# Side-chain substitutions in a minibinder against a Neomegalonema DUF3617 protein

The target, a DUF3617 domain-containing protein from Neomegalonema: MRFTRLFVFVFALGAPLAGCGESEKAAAAAGFPERAPGLWEQLSAIDGLEARGVSRVCVDAASDQTIWAFAQGQGLCALKEAGAGGAYVTECRQGGLILTSEIALSGDFKTAYEMKIATTMKPGEKATPMEKLMASTPAPSATITARRIGECEAGQRPGDFFVGGALVSNLLERAADLQSRP

The starting design, a 66-residue minibinder: SDELYERLKEEAREIAKEEGEDEDEDEDDLDFDELYLLPLGAPQYEAYFVNKKGKIVKIDIFPYYL

Folding the sequences together gives this model.
């Protein structure tokens, strides 16, 4: 049994959640790129944290956009822009903080792709003094590099996410759980 | 930074000690030398530390907390 420690900040969702439960259609229509179905390896780096190994996710055509949307904060953030050349902007509200992420996607999405995420924080109108101080701290950037290694293996389901060869969760089930919460 | 990595690695060791409180632990039980990341976009990232025996400890982090 895994034990998880959670750094919990009070999430004050003062506006409707970004991309209401039915707004996956808008994100899909706005165009996260379609990935070839199969088993994808991902190597992630956040400034100051470098992964030492690849994670894996099983993707099929029917679930691809839902997996994208979940990874981009479905239910917590709004997609604000799909810019020219595959650039995206998301905005999240967390208490009195506004977090804006600029996302750059590149590659063919059939054999490989790269995703770069840069996040900035700003205080909103009602930010507390502590939140204003937090907003002055630079947020790290993230880079994901991914490649397709073949078909999903027997027994794997779309959305299955693997760390060190072990199944840790199914991202579609997590996305569904998030949408069912009040 | 190397400081952030070491802080999170020590947190993973503390979690593992709490979970294995009634078991003998050796150096391999506490040697979390593999790190995997699942970026969920803002505001949360998931870090997965794995020891030499395959035990996984998950830590949820926010980018701006780092």

The site spans target strands bearing Ile46, Ile144 and Phe161, the loop around Leu49, and helices bearing Phe70 and Arg174. The binder meets it with a helix, strands and loops. All structures here are modelled, and every effect on binding is a prediction drawn from them, not a measurement.

Each round makes substitutions in the binder and compares the result with the baseline, the best design so far.

## Round 1: Tyr5 to Phe

Q: What happens when Tyr5, in the binder's helix, becomes Phe?

A: The design ranks about level, so the baseline stays. Both rings lie against target Leu49, and Phe also touches target Arg52. The hydroxyl appears to contribute little.

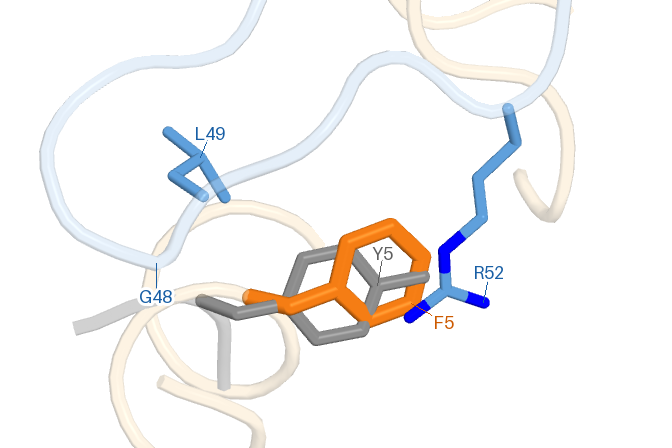
Tyr5 to Phe beside target Gly48, Leu49 and Arg52, with the old side chain gray, the new one orange and target residues blue. Here and below, any dashes link polar atoms that lie close in one sampled model; a bond that most other predictions lack is treated as absent in the text.

## Round 2: Leu4 to Ile and Tyr45 to Trp

Q: How does the binder fare with Ile4 in its helix and Trp45 in its second strand?

A: It ranks higher, and both substitutions enter the baseline. Residue 4 moves its contact from target Leu49 to Gly48. Trp45 keeps tyrosine's contacts with target Ile46 and Ala142 and adds Ser44, Ala45 and Ile144. The larger ring plausibly covers this mostly nonpolar surface better, but this round cannot apportion the credit.

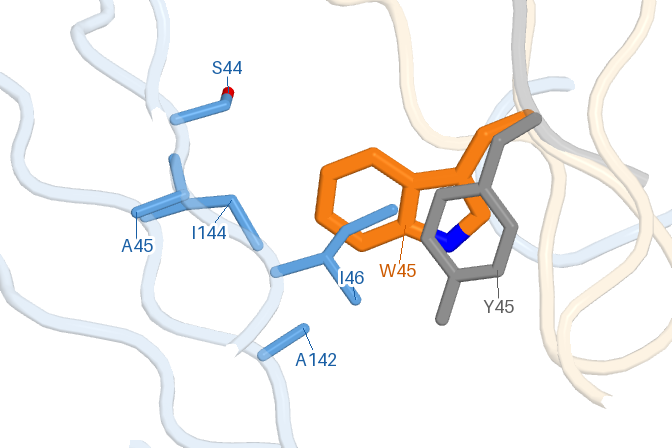
Tyr45 to Trp with target Ser44, Ala45, Ile46, Ala142 and Ile144.

## Round 3: Tyr48 to Glu

Q: What does Glu do in place of Tyr48, in the binder's second strand?

A: The design ranks far lower and is discarded. Tyrosine rests on target Phe161, Val163 and Val168. With Glu, no reliable binding arrangement emerges, so its contacts are unknown. A likely cause is the cost of shielding a charge from water against a hydrophobic patch.

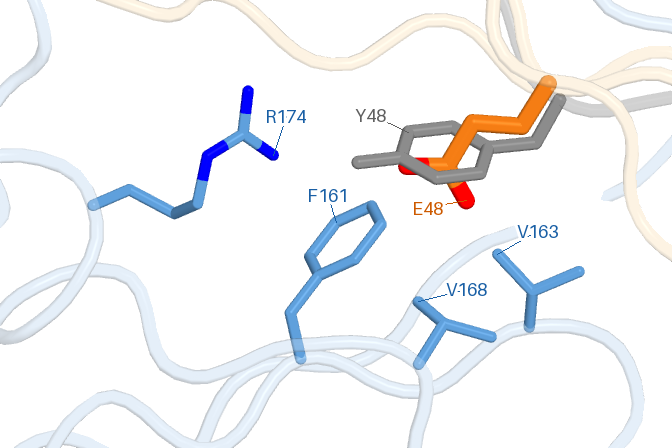
Tyr48 to Glu with target Phe161, Val163, Val168 and Arg174.

## Round 4: Leu38 to Arg and Tyr64 to Asp

Q: What follows from putting Arg38 in the binder's first strand and Asp64 in its terminal loop?

A: The pair ranks lower, and neither is kept. Arg38 retains leucine's contact with target Phe161 and reaches Leu171, but brings positive charge near Arg174. Asp64 finds no stable partner, whereas tyrosine touches target Gln94, Leu97, Met121 and Met134. Repulsion, lost packing or both could be responsible.

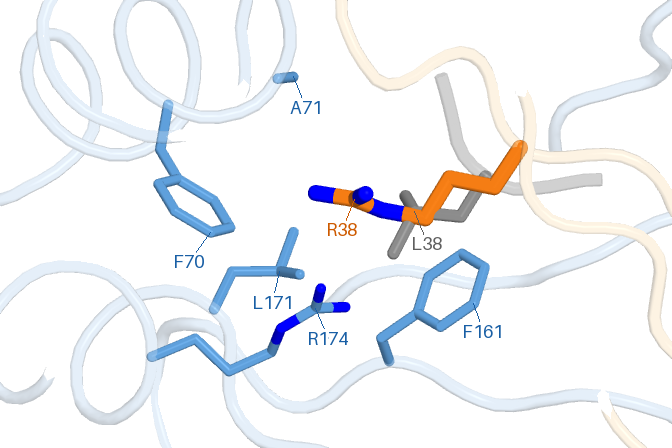
Leu38 to Arg with target Phe70, Ala71, Phe161, Leu171 and Arg174.

## Round 5: Tyr48 to Ile and Phe62 to Val

Q: How do smaller hydrophobic residues fare at binder positions 48 and 62, in the second and third strands?

A: The ranking hardly moves, leaving the baseline in place. Ile48 holds target Val163 but gives up Phe161 and Val168, while Val62 touches target Gln94 as Phe does. Set beside Glu48, this suggests that hydrophobic character matters more at 48 than a ring, although the paired substitutions could offset each other.

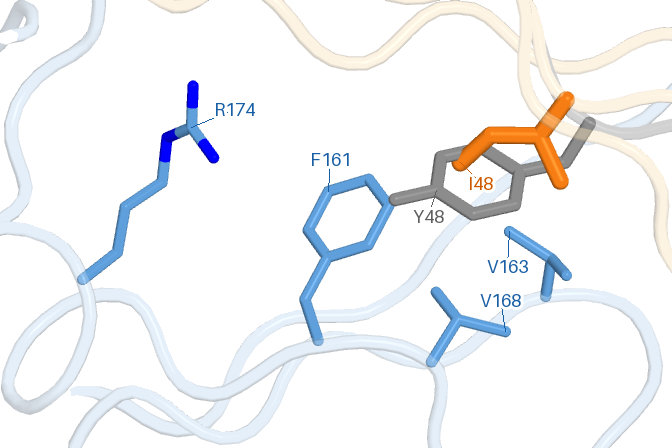
Tyr48 to Ile with target Phe161, Val163, Val168 and Arg174.

## Round 6: Tyr5 to Phe

Q: What does Tyr5 to Phe do now that the binder carries Ile4 and Trp45?

A: Again the design ranks about the same, and Tyr5 stays. Either ring contacts target Leu49 and Arg52, supporting the inference that the hydroxyl is dispensable.

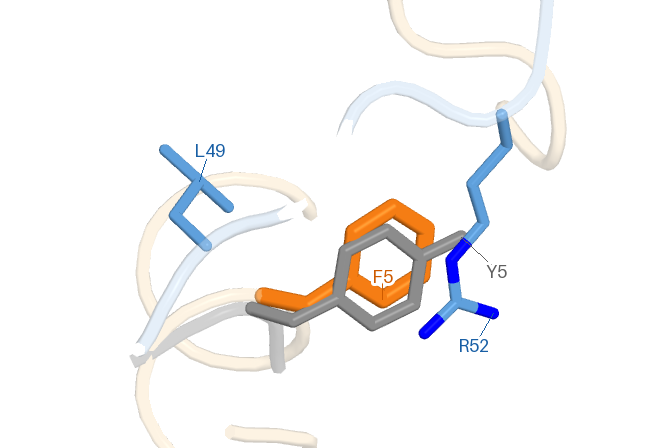
Tyr5 to Phe with target Leu49 and Arg52.

## Round 7: Leu38 to Val and Glu46 to Gln

Q: Where do Val38 and Gln46, in the binder's first and second strands, leave the design?

A: It ranks lower, so the baseline holds. Val38 still meets target Phe161. Glu46 forms a salt bridge with target Arg174, which neutral Gln only grazes. Losing that attraction is a plausible cause, though the shorter residue at 38 may contribute.

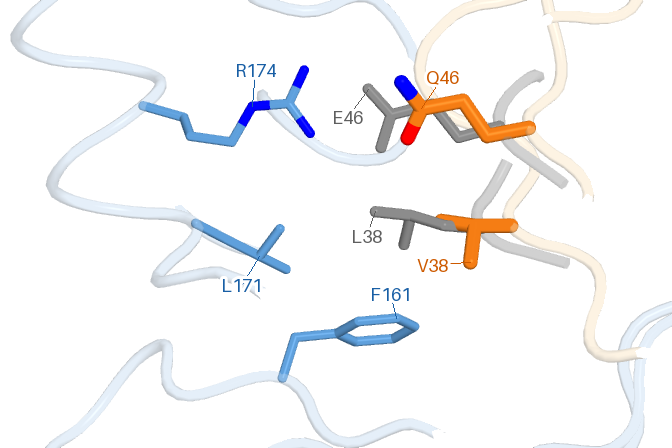
Leu38 to Val and Glu46 to Gln with target Phe161, Leu171 and Arg174.

## Round 8: Leu35 to Lys

Q: What is the effect of Lys replacing Leu35 in the binder's first strand?

A: The variant ranks lower and is dropped. Leucine nestles against target Leu49 and Ala51, while its backbone hydrogen-bonds to Arg52 and Gly53. Lysine keeps only a glancing contact with Arg52. Side-chain packing probably helps hold those backbone bonds in place, and a positive charge is a poor match for a nearby arginine.

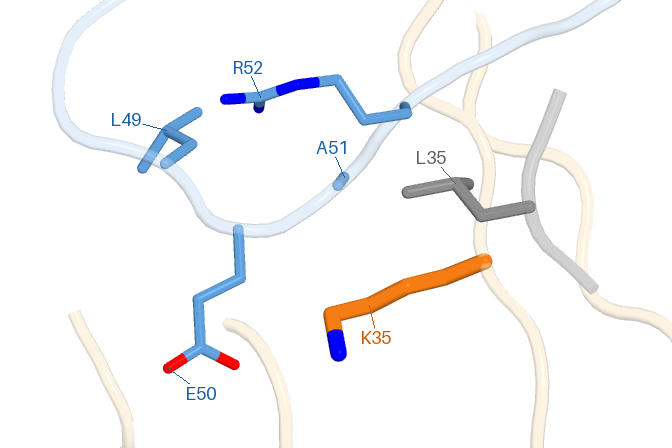
Leu35 to Lys with target Leu49, Glu50, Ala51 and Arg52.

## Round 9: Glu46 to Lys

Q: What happens when the charge at binder position 46 is reversed?

A: This design ranks far lower, and Glu46 remains. The salt bridge to target Arg174 disappears, and Lys makes no lasting target contact. The drop exceeds that of the Gln46 design, consistent with a positive charge both forfeiting the attraction and being repelled.

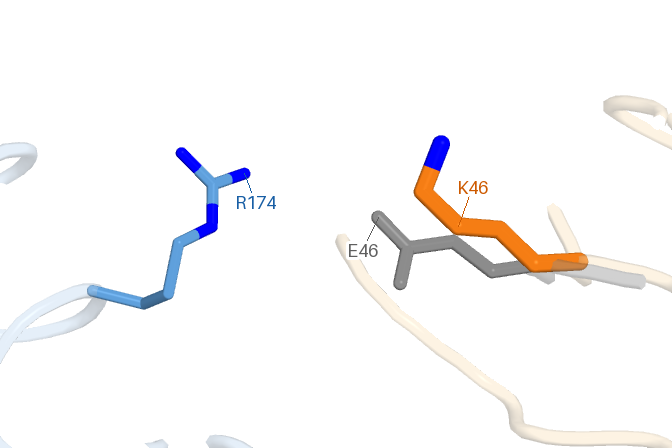
Glu46 to Lys with target Arg174.

## Round 10: Tyr36 to Leu

Q: How does Leu compare with Tyr36 in the binder's first strand?

A: Leu ranks lower and is not adopted. Tyrosine spans target Gly53, Val54, Val163 and Gly164. Leucine keeps the valines and adds Ser55 but loses the glycines. The binder also shifts, and its helix loses contacts with target Gly48 and Leu49. A flat ring may suit the exposed backbone around glycines better than a branched chain.

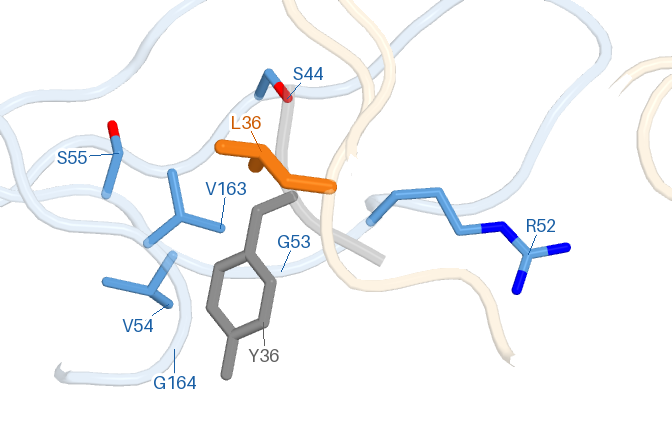
Tyr36 to Leu with target Gly53, Val54, Ser55, Val163 and Gly164.

## Round 11: Ile56 to Met

Q: What comes of changing Ile56, in the binder's third strand, to Met?

A: The result ranks lower, so Ile56 stays. Isoleucine only brushes target Val163, Ala166 and Val168, while the longer Met settles against both valines. However, the binder moves, and its helix loses contacts with target Gly48, Leu49 and Arg52. The local gain seems to cost more elsewhere.

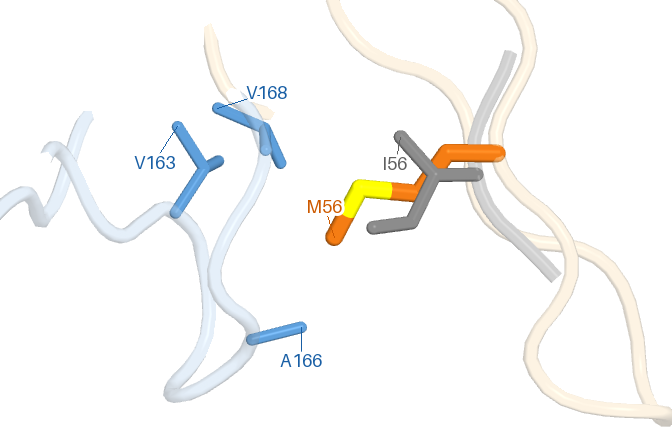
Ile56 to Met with target Val163, Ala166 and Val168.

## Round 12: Ser1 to Trp

Q: How does the design respond to Trp in place of Ser1, at the binder's N-terminus?

A: It ranks lower, and the baseline is unchanged. Serine touches target Gly48, whereas Trp reaches Ile46, Asp47, Leu49 and Pro140. Meanwhile binder Ile4, Tyr5 and Leu8 lose contacts with target Gly48, Arg52 and Leu49, respectively. The bulky ring may compete with the helix for this loop.

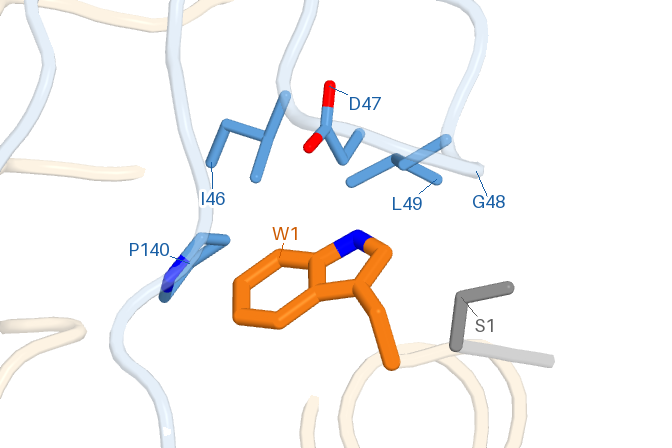
Ser1 to Trp with target Ile46, Asp47, Gly48, Leu49 and Pro140, the old binder laid onto the new pose.

## Round 13: Pro63 to Leu

Q: What does Leu do in place of Pro63, in the binder's terminal loop?

A: The design ranks higher and becomes the baseline. Leucine retains proline's contact with target Pro140 and extends to Ile46, which binder Leu37 now touches too. The longer nonpolar side chain likely fills out the hydrophobic cluster there.

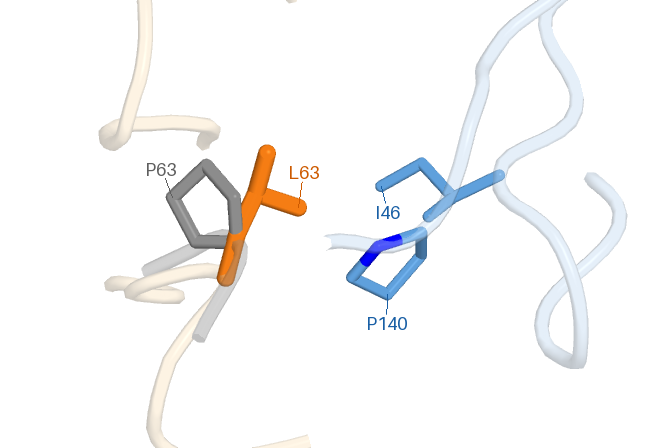
Pro63 to Leu with target Ile46 and Pro140.

## Round 14: Trp45 to Thr

Q: How does Thr, a small residue common in strands, fare at binder position 45?

A: Thr ranks lower, and Trp45 is retained. Of target Ser44, Ile46, Ala142 and Ile144, all covered by tryptophan, threonine reaches only Ile46. It is probably too short to span this surface.

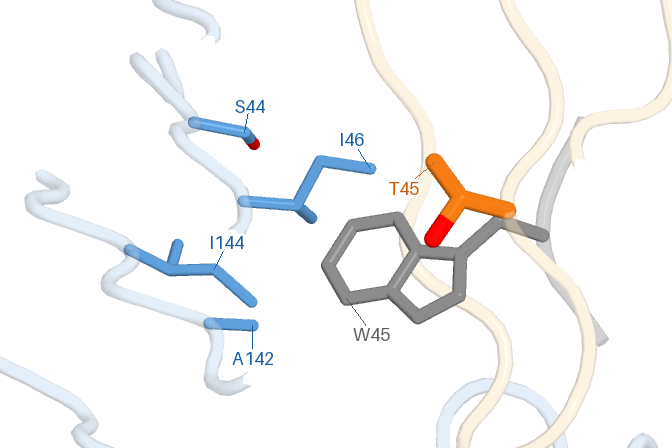
Trp45 to Thr with target Ser44, Ile46, Ala142 and Ile144.

## Round 15: Leu63 to Asn

Q: What happens when binder Leu63 becomes Asn, similar in size but polar?

A: The variant ranks far lower and is set aside. Leucine's contacts with target Ile46 and Pro140 vanish with no steady replacement, and binder Asp2 loses a salt bridge to target Arg52. Taken with Pro and Leu, this suggests that the position needs nonpolar surface, which an amide cannot supply.

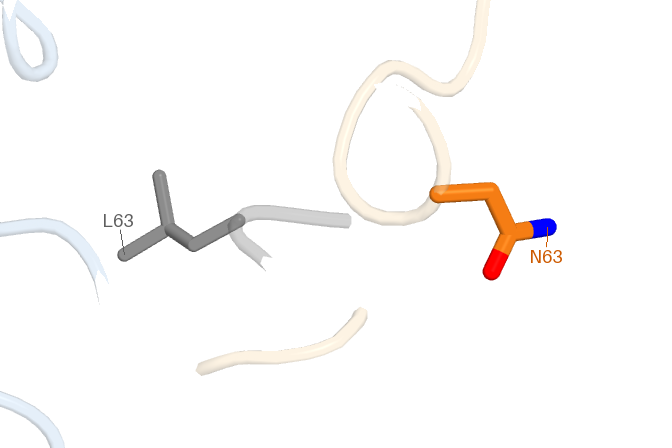
Leu63 to Asn, with the old binder laid onto the new pose and no target residue close enough to be drawn.

## Round 16: Trp45 to Tyr

Q: What results from returning binder position 45 to Tyr?

A: The reversion ranks lower, so Trp45 stays. Tyrosine here keeps target Ile46 but misses Ser44, Ala142 and Ile144. This substitution isolates position 45 and supports a role for Trp in round 2, presumably through its broader ring. The contribution of Ile4 remains unresolved.

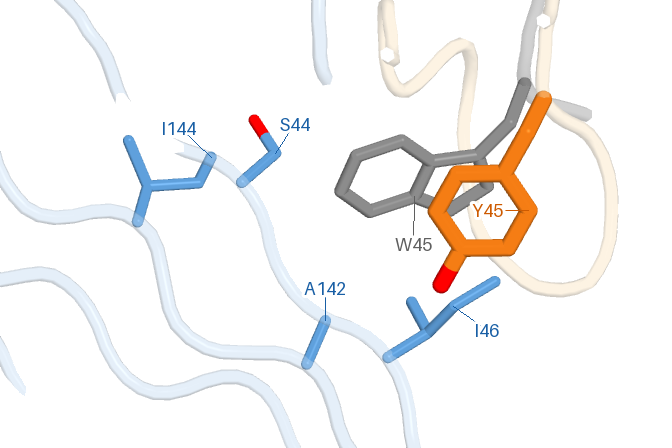
Trp45 to Tyr with target Ser44, Ile46, Ala142 and Ile144.

## Round 17: Ser1 to Thr and Leu38 to Phe

Q: How does the binder fare with Thr at its N-terminus and Phe38 in its first strand?

A: It ranks roughly level, and neither substitution is carried forward. Thr1 only skims target Gly48, which serine contacts. Phe38 keeps leucine's contacts with target Phe161 and Leu171 and adds Phe70 and Ala71. There seems to be room for a ring, but the pair brings no clear gain.

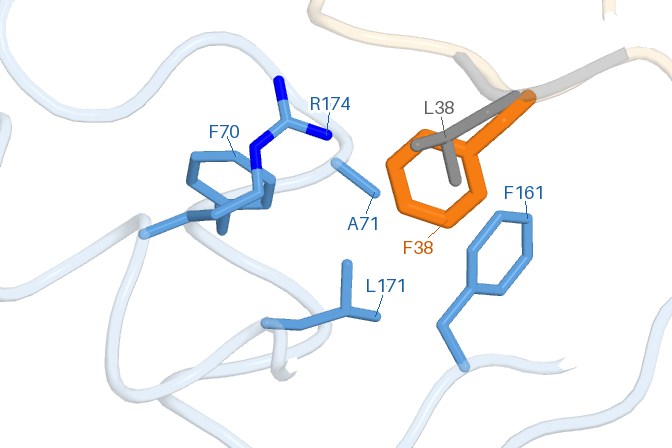
Leu38 to Phe with target Phe70, Ala71, Phe161, Leu171 and Arg174.

## Round 18: Phe62 to Asn

Q: What is the effect of Asn replacing Phe62 in the binder's third strand?

A: The design ranks higher, and Asn62 joins the baseline. Its own contacts do not explain this, since both residues scarcely reach target Gln94. Nearby, binder Leu63 gains target Ala139, and binder Tyr64 leaves target Leu97 and Met134 while forming a hydrogen bond to the backbone of Met121. Asn may help indirectly, by letting the loop settle differently.

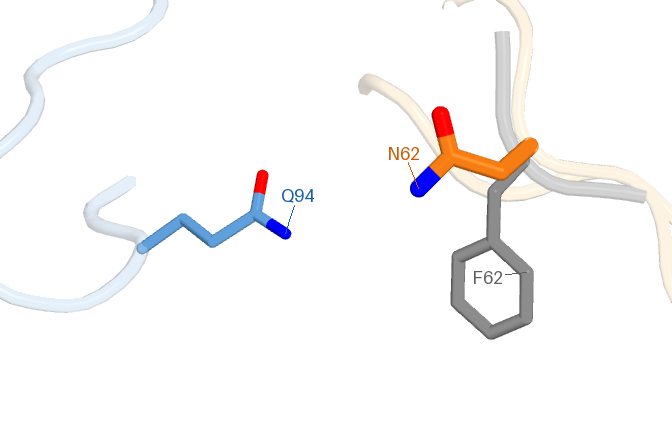
Phe62 to Asn with target Gln94.

## The resulting design

The best design overall: SDEIYERLKEEAREIAKEEGEDEDEDEDDLDFDELYLLPLGAPQWEAYFVNKKGKIVKIDINLYYL

It carries Leu4 to Ile, Tyr45 to Trp, Phe62 to Asn and Pro63 to Leu. It ranks far higher than the start, and its interface is predicted with confidence.

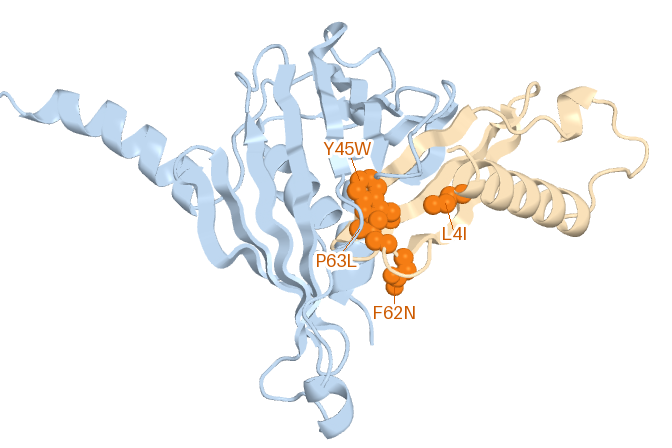
The final complex, with the target pale blue, the binder pale orange and side chains that differ from the start as orange spheres.

## What this target wants from a binder

The predictions favor hydrophobic coverage around target Ile46: a broad Trp at binder position 45 that also reaches Ala142 and Ile144, and Leu at 63. Against target Phe161, Val163 and Val168, they favor a hydrophobic residue at binder 48, with Leu or Phe nearby at 38. Target Arg174 is best met by an acidic residue at binder 46.

Along the target stretch from Leu49 to Val54, the models prefer binder Leu35, with its backbone hydrogen bonding, and the ring of Tyr36. Binder position 5 accepts Tyr or Phe. Position 62 can be polar, with Asn preferred to Phe, and neighboring Tyr64 supplies packing and hydrogen bonds to the target backbone in the final model.

The predictions argue most strongly against Glu at binder 48, Lys at 46 and Asn at 63. They also disfavor Lys at 35, smaller residues at 36 or 45, Trp at 1 and Met at 56. Those last two add local contacts while the helix loses its own, so a new contact is best judged by what happens across the whole interface.